Fitting a nanobody to the end of a helix

The end of a helix poses a mixed chemical problem. Its last backbone carbonyls have no partners within the helix, while the side chains around them can be oily, charged or almost absent. A binder has to cover the nonpolar surface without stranding polar groups away from water. The site here, on an HTH domain-containing protein from Candidatus Aenigmatarchaeota archaeon, centers on a helix that carries a tyrosine and a glutamate and finishes in serine, glycine and alanine.

The target sequence: MKNNFRERILELLKSRPDGLTILDISIQLRANRNTITKYIYELSGAGVINQRRIGVAKLCSLSKYARRDK

The starting nanobody: QVQLVESGGGLVQAGGSLRLSCAASGSGFTILGSGWYRQAPGKERELVAAILRSGSTQYADSVKGRFTISRDNAKNTVYLQMNSLKPEDTAVYYCNFGVRYSGAGPPDIERYWGKGTPVTVSS

Modelled complex:
Amino acid sequence: MKNNFRERILELLKSRPDGLTILDISIQLRANRNTITKYIYELSGAGVINQRRIGVAKLCSLSKYARRDK
Amino acid sequence: QVQLVESGGGLVQAGGSLRLSCAASGSGFTILGSGWYRQAPGKERELVAAILRSGSTQYADSVKGRFTISRDNAKNTVYLQMNSLKPEDTAVYYCNFGVRYSGAGPPDIERYWGKGTPVTVSS
């Protein structure tokens, strides 16, 4: 069966609207962190996900830019 | 700096088609990906379609099978072909590019938005 990390990342983030770090994502998907970082970078470049810093953590979440951020 | 110019919007009857274009101008950057978002009056801006650096695409469920995102890398341009338009597709459509400037490394992504192009679909 084909292992599609993009789809698995998006499915995971859909269930976690408050976001996950790259480490959290790699642990939950049982995947190499460098692999997850590559997909996060690609998805972020296209605006499909956003990353935001909260303290020392950087959280990845599905893009909800439809809201007007202030 | 990157500047984005959208075109192709307008008024169209339900069932009709439109093709949106968005060109990025400027120099010293690499495009990492691009997408189209839309915002209807009184609603939040939502993702419509995205094309990743690899060429892989992502669509909102509401537009799958009707809209197609594509790009011309030589012209730094992204397109949205919108077929079988419905009144609920009425919105201002914004293009978006994620870029990296020369000398910056991952994950430094700068995001630029177009001014928006109105699309009205009448019954």
């Amino acid at each position: 069966m084909k292992n599609n990390f993009r789809e698995r990342i998006l499915e995971l983030l859909k269930s976690r609207p408050d976001g996950l770090t790259i480490l959290d994502i790699s642990i939950q998907l049982r995947a190499n962190r460098n692999t997850i970082t590559k997909y996060i970078y690609e998805l972020s470049g296209a605006g499909v996900i956003n990353q935001r810093r909260i303290g020392v953590a950087k959280l990845c979440s599905l893009s909800k830019y439809a809201r007007r951020d202030k | 700096q990157v500047q984005l110019v959208e075109s192709g919007g307008g008024l169209v009857q339900a069932g009709g088609s439109l093709r949106l274009s968005c060109a990025a101008s400027g120099s010293g950057f690499t495009i990492l990906g691009s997408g189209w978002y839309r915002q209807a009056p009184g609603k939040e801006r939502e993702l419509v379609a995205a094309i990743l650096r690899s060429g892989s695409t992502q669509y909102a469920d509401s537009v799958k099978g009707r809209f197609t995102i594509s790009r011309d890398n030589a012209k730094n341009t992204v397109y949205l072909q919108m077929n079988s338009l419905k009144p609920e597709d009425t919105a201002v459509y914004y293009c978006n590019f994620g870029v990296r400037y020369s000398g910056a490394g991952p994950p430094d992504i700068e995001r630029y938005w177009g001014k928006g192009t109105p699309v009205t679909v009448s019954s």

Every structure and binding outcome here is computed, and none is measured. Numbering runs sequentially along each chain, without an antibody scheme. Each variant is compared with the template, the best design so far.

At the start, the nanobody's Leu32 in CDR1 and Arg100, Pro106 and Ile109 in CDR3 gather around target Tyr41. In CDR2, Leu52 and Ser54 meet target Glu42. Binder Arg111, Gly98 and Tyr37 hydrogen-bond to the backbone of target Ser44, Gly45 and Gly47, respectively.

The first variant, Gly33Ser + Ser56Lys, is predicted to diminish binding. In the template, Gly33 grazes target Gly45 and Ala46, and Ser56 grazes target Arg6. The variant has no reliable pose, so crowding at the helix end and repulsion between lysine and arginine are only possibilities.

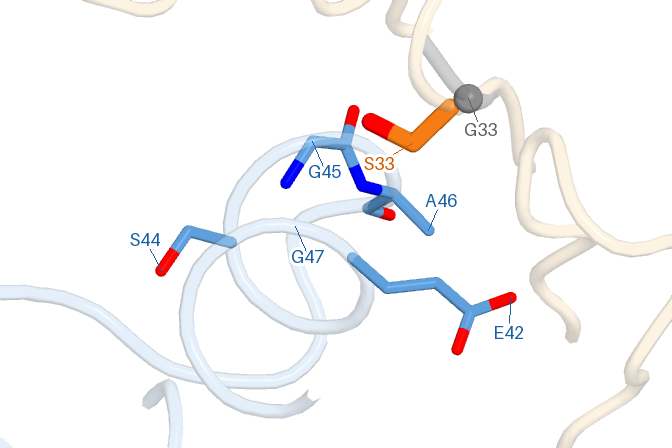
Gly33Ser overlaid on the template's pose near target Gly45 and Ala46, with the old residue gray, the new one orange and target residues blue. The close-ups each come from a single predicted structure, whose polar contacts are dashed; the text counts only contacts that most of the models share.

Leu52Ala leaves predicted binding about the same and is not kept. Leucine lies against target Arg6, Glu42 and Ala46, while alanine reaches only Glu42. Binder Gly98 loses its backbone hydrogen bond, but binder Gln58 gains a bond to target Arg6, which may offset the losses.

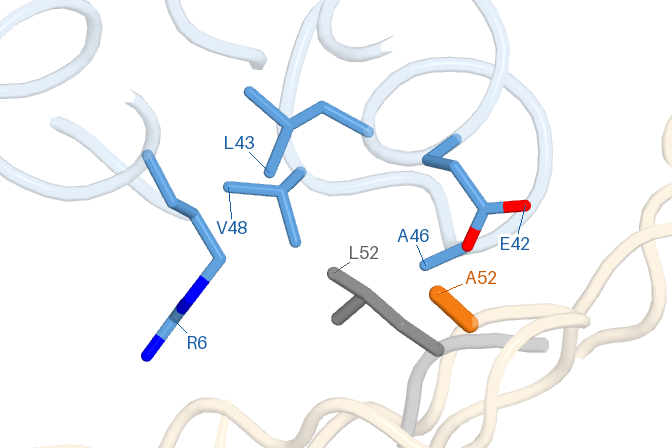
Leu52Ala beside target Arg6, Glu42 and Ala46.

With Leu32Phe + Gly98Ser, modelled binding diminishes. The original residues meet target Tyr41 and the Gly45 backbone, and the variant cannot be placed with confidence. Both substitutions add bulk near the helix, and either could be responsible.

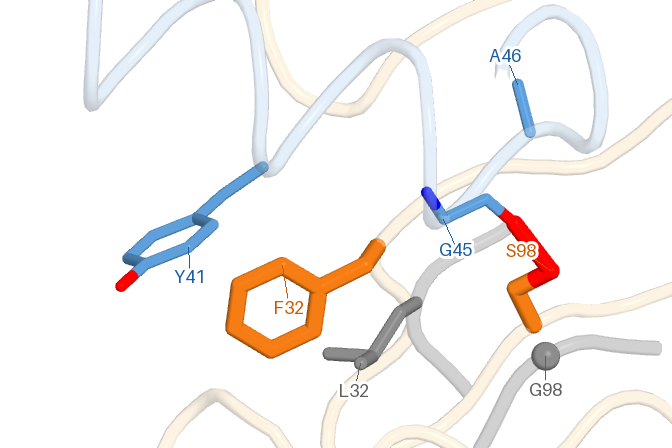
Leu32Phe + Gly98Ser with target Tyr41, Gly45 and Ala46.

Leu52Asn + Gly98Arg is also predicted to diminish binding. A polar amide replaces the leucine covering target Ala46, and a long cation replaces the glycine bonded to target Gly45. No dependable structure shows which matters.

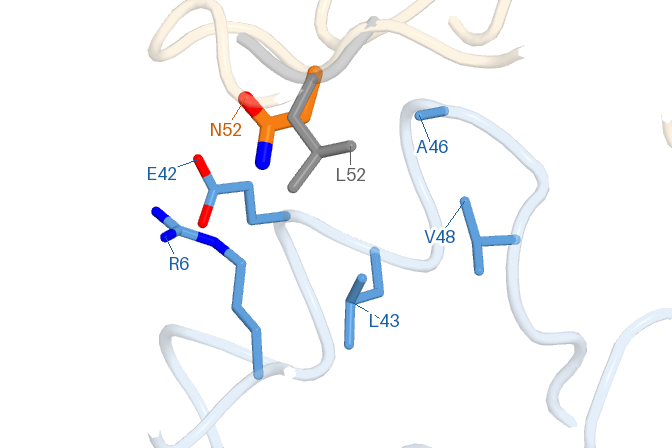
Leu52Asn overlaid on the template's pose, near target Arg6, Glu42 and Ala46.

Gly33Arg + Ile51Val diminishes computed binding. Both original residues only brush target Ala46, and the new pose is uncertain. Arginine may need more room than glycine's place offers, though the shorter side chain at 51 could also contribute.

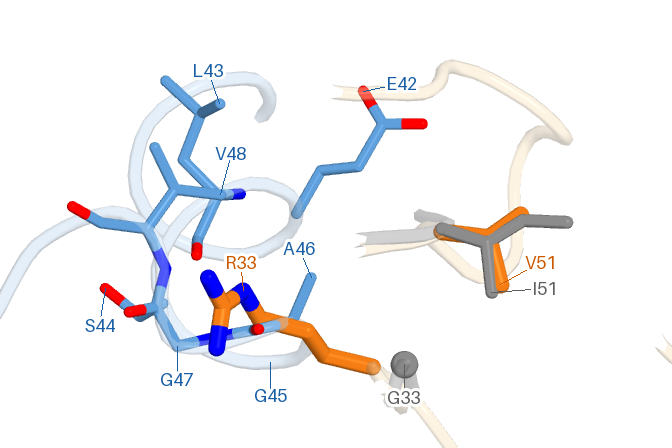
Gly33Arg + Ile51Val on the template's pose, along target Glu42 to Val48.

Pro106Ser makes little difference to predicted binding, and the starting design remains the template. Proline's ring rests on target Tyr41, whereas serine finds no lasting partner. A new salt bridge from binder Asp108 to target Lys58 may compensate.

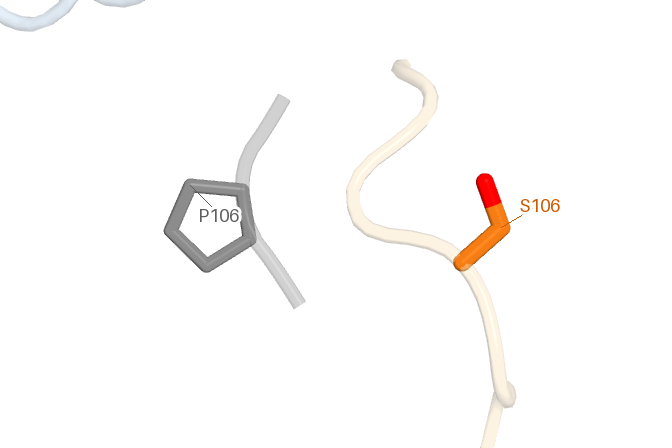
Pro106Ser with the old binder laid onto the new pose and no target residue close enough to draw.

Gln58Tyr + Pro107Trp is predicted to boost binding and becomes the template. Both old residues merely skim the surface. Tyr58 now packs against target Leu10 and Val48, and Trp107 against target Thr37 and Tyr41, although binder Arg100 loses its hydrogen bond to Tyr41. The broad rings plausibly bury nonpolar surface that was barely within reach, but their contributions cannot be separated.

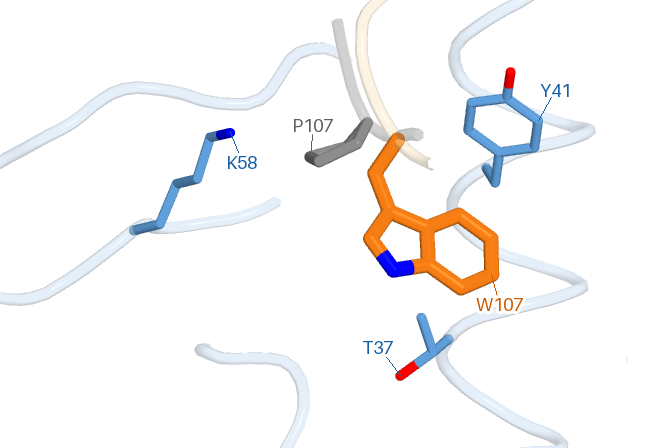
Pro107Trp among target Thr37, Tyr41 and Lys58.

Ser56Trp boosts modelled binding and is carried forward. Where serine hardly reaches target Arg6, the indole spreads across Arg6, Glu7 and Leu10. Even charged residues have nonpolar stems, and covering these along with the leucine probably helps. The pose also shifts: binder Tyr37 and Gly98 give up their bonds to the target backbone, while framework Leu47 settles against target Tyr65 and Ala66 and forms a backbone hydrogen bond with Tyr65.

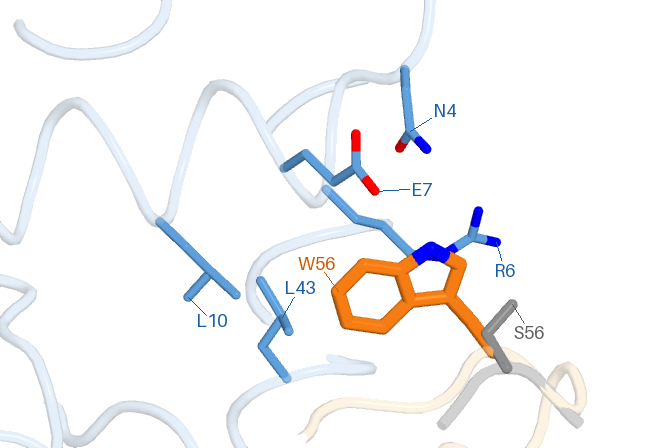
Ser56Trp beside target Arg6, Glu7 and Leu10.

For Pro106Gly + Ile109Thr, the prediction is diminished binding. Pro106's backbone hydrogen bond to target Tyr41 disappears, and Ile109's packing against target Ser44 gives way to a faint touch on Gly45. Binder Trp107 trades target Ile40 for Lys58, suggesting that a looser loop may seat the ring less well.

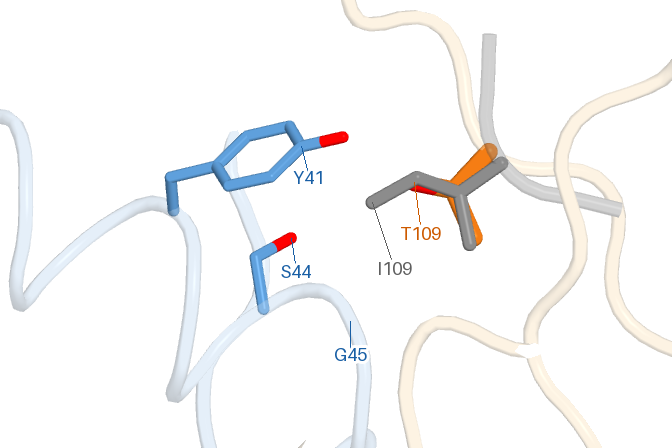
Ile109Thr near target Tyr41, Ser44 and Gly45.

Leu32Thr + Gly33Pro sharply diminishes predicted binding. Leu32 spans target Tyr41 and Gly45 in the template, and the variant has no convincing pose. Threonine offers less nonpolar reach and proline restricts the backbone, so either could spoil CDR1's fit.

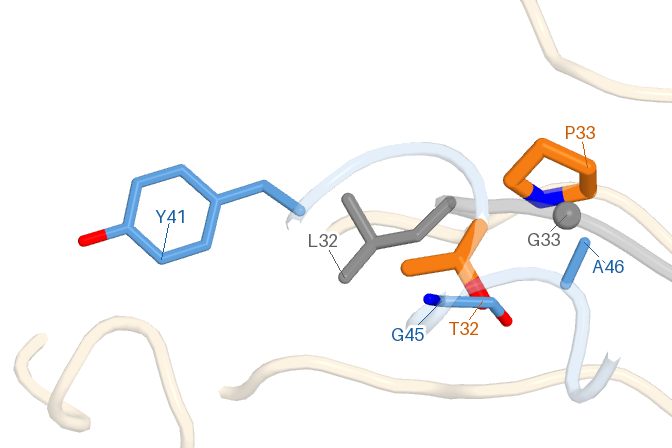
Leu32Thr + Gly33Pro with target Tyr41, Gly45 and Ala46.

Ser34Thr + Ala50Phe is expected to diminish binding greatly. Both small residues sit just against target Ala46, with Ala50 also near Val48. The new arrangement is unresolved, but a light contact may mark a space too tight for anything larger.

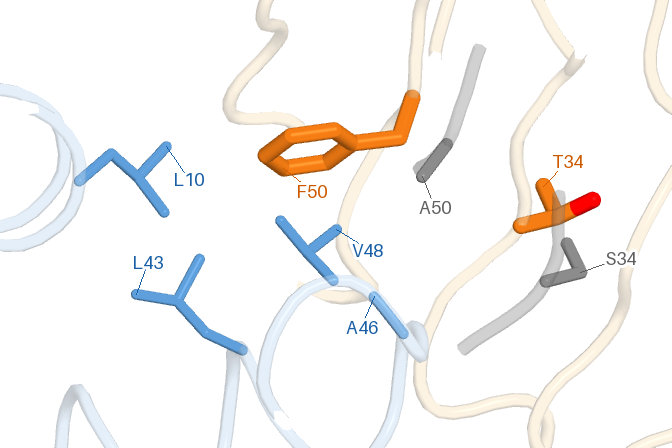
Ser34Thr + Ala50Phe near target Leu43, Ala46 and Val48.

With Arg100Lys + Arg111Pro, computed binding diminishes steeply. Arg100 only grazes target Tyr41, whereas Arg111 hydrogen-bonds to the backbone of target Ser44 and Gly45. Proline cannot donate such bonds, making it the likelier cause, though the paired change and an uncertain pose leave this open.

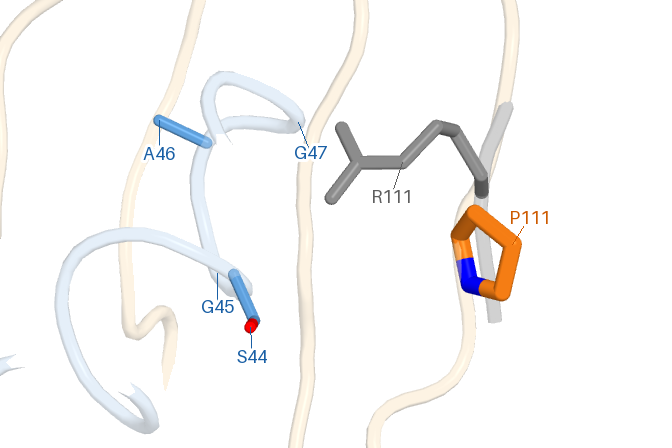
Arg111Pro beside target Ser44 to Gly47.

Trp56Ser + Trp107Pro is predicted to diminish binding by a wide margin. Position 56 drops from covering target Arg6, Glu7 and Leu10 to brushing Arg6. Position 107 keeps target Tyr41 but loses Ile40 and Gln51. Restoring these starting residues supports the idea that broad coverage on the flanks matters.

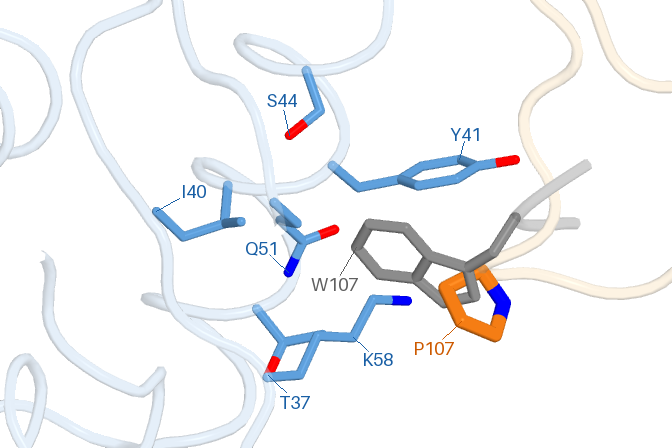
Trp107Pro among target Ile40, Tyr41 and Gln51.

Leu52Ala + Trp107Leu boosts predicted binding, and both substitutions enter the template. Ala52 retains target Glu42 but releases Leu43 and Ala46, while Leu107 lies on target Thr37 and Tyr41, leaving Ile40 and Gln51. The pose shifts, with framework Tyr37 abandoning target Tyr65 to hydrogen-bond with Ser63 and the Gly47 backbone. Smaller side chains may permit this reseating, although Leu52Ala alone was neutral earlier and neither can claim the gain.

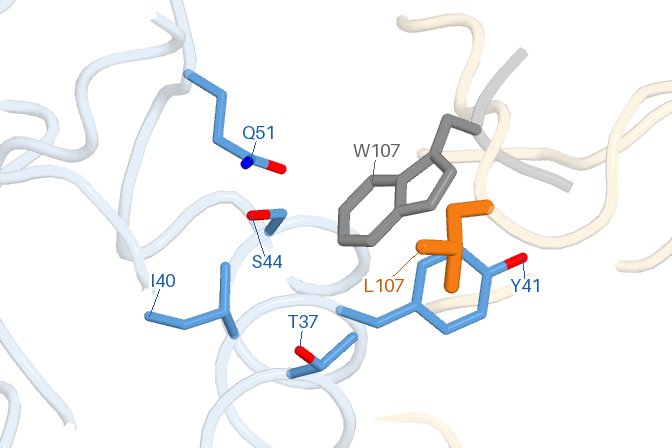
Trp107Leu among target Thr37, Ile40, Tyr41 and Gln51.

Leu32Asp + Gly33Leu strongly diminishes modelled binding. A charge replaces the leucine against target Tyr41 and Gly45, and a bulky group replaces the glycine facing target Ala46. No trustworthy pose emerges, but a carboxylate would probably be a poor match for helix-end carbonyls.

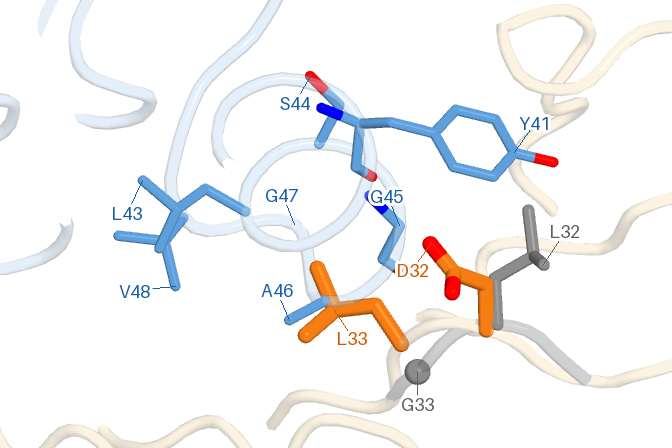
Leu32Asp + Gly33Leu overlaid on the template's pose, near target Tyr41, Gly45 and Ala46.

Arg111Gln is predicted to diminish binding severely. Arginine bonds to the backbone of both target Ser44 and Gly45, while glutamine keeps only Ser44, and binder Tyr37 loses its hold on target Ser63. This variant isolates Arg111, whose reach and positive charge likely suit the partial negative charge at the helix end.

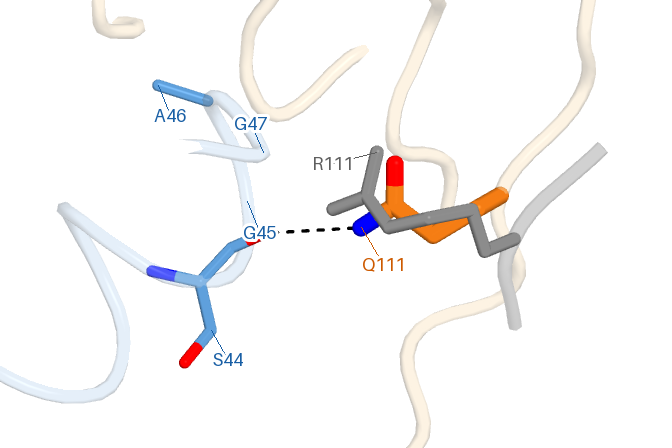
Arg111Gln beside target Ser44 and Gly45.

Gly98Arg + Leu107Trp brings a computed boost in binding and becomes the template. Where glycine scarcely meets target Gly45, Arg98 bonds to the target's Ser44 backbone and lies along Gly45 and Gly47. Trp107 regains target Ile40 and Gln51, and the framework shifts back onto target Tyr65. Gly98Arg fared poorly alongside Leu52Asn, and Trp107 was removed in an earlier gain, so their value seems to depend on their surroundings.

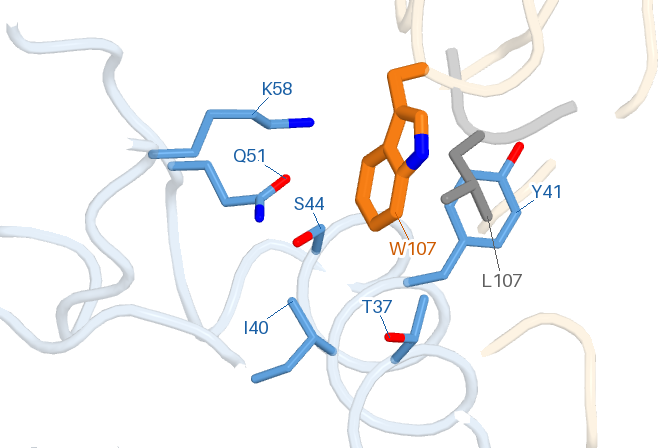
Leu107Trp among target Ile40, Tyr41 and Gln51.

Arg98Glu diminishes predicted binding. Glutamate still rests on target Gly45 but loses Gly47 and the hydrogen bond to Ser44. A carboxylate cannot donate to a backbone carbonyl, which may explain why arginine does better here.

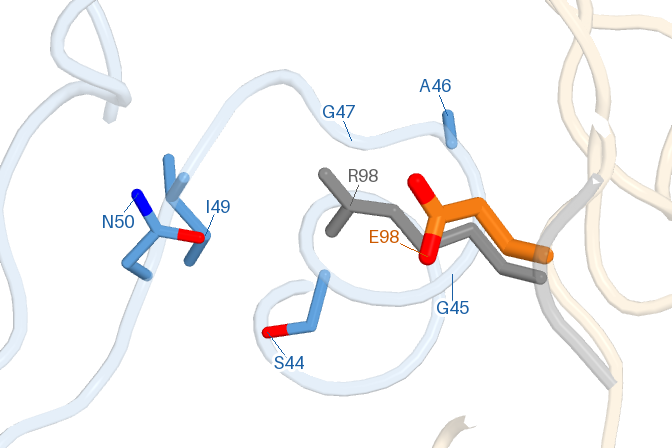
Arg98Glu near target Ser44, Gly45 and Gly47.

With Leu32Tyr + Tyr58Gly, expected binding is greatly diminished. Tyr32 only skims target Gly45 and Ala46, losing leucine's packing on Tyr41, and Gly58 leaves target Val48 behind. Binder Arg98 also loses its bond to target Ser44, so the damage may be spread across the interface.

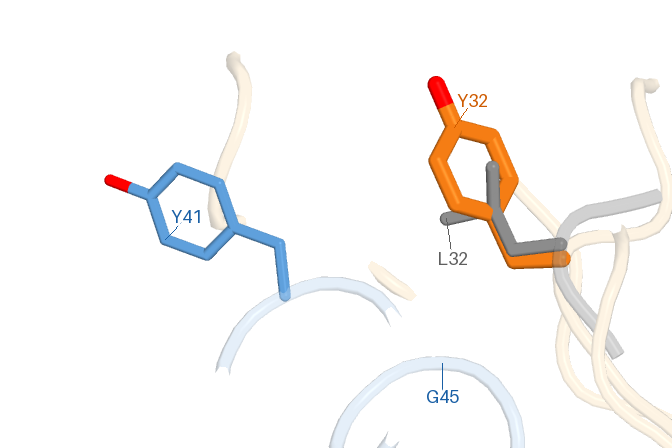
Leu32Tyr beside target Tyr41 and Gly45.

The best design overall carries Leu52Ala + Ser56Trp + Gln58Tyr + Gly98Arg + Pro107Trp. It is predicted to bind far better than the start, with a confidently modelled interface.

Its sequence: QVQLVESGGGLVQAGGSLRLSCAASGSGFTILGSGWYRQAPGKERELVAAIARSGWTYYADSVKGRFTISRDNAKNTVYLQMNSLKPEDTAVYYCNFRVRYSGAGPWDIERYWGKGTPVTVSS

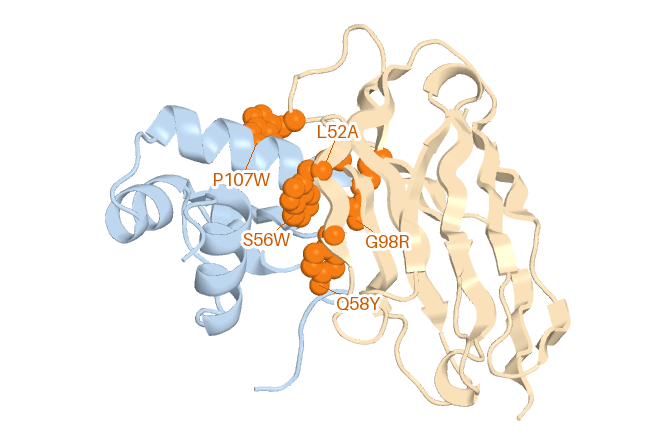
The whole final complex, with the target pale blue, the nanobody pale orange and side chains that differ from the start as orange spheres.

Against this target, the predictions favor broad nonpolar coverage on the flanks: binder Trp56 over target Arg6, Leu10, Leu43 and Val48, Tyr58 on target Val48, and Trp107 on target Ile40, Tyr41 and Gln51, though leucine also serves at 107 in another pose. Near the helix end they favor long, positive hydrogen-bond donors, with Arg98 bonding to the target's Ser44 backbone and Arg111, in the final model, to target Asn50. Supporting contacts come from binder Ser54 on target Glu42, framework Tyr37, Arg45, Leu47 and Trp113 around target Tyr65, and a salt bridge from binder Asp61 to target Arg68.

In the center, the predictions favor keeping Leu32 against target Tyr41 and small residues at binder positions 33, 34 and 50, with Gly33 close enough for a backbone hydrogen bond to target Gly45. That advice rests on paired substitutions, as does the case against loosening CDR3 at 106 and 109. The clearest things to avoid are stripping the flanking rings down to small residues, putting an acid at 98 and trading Arg111 for a shorter, neutral side chain.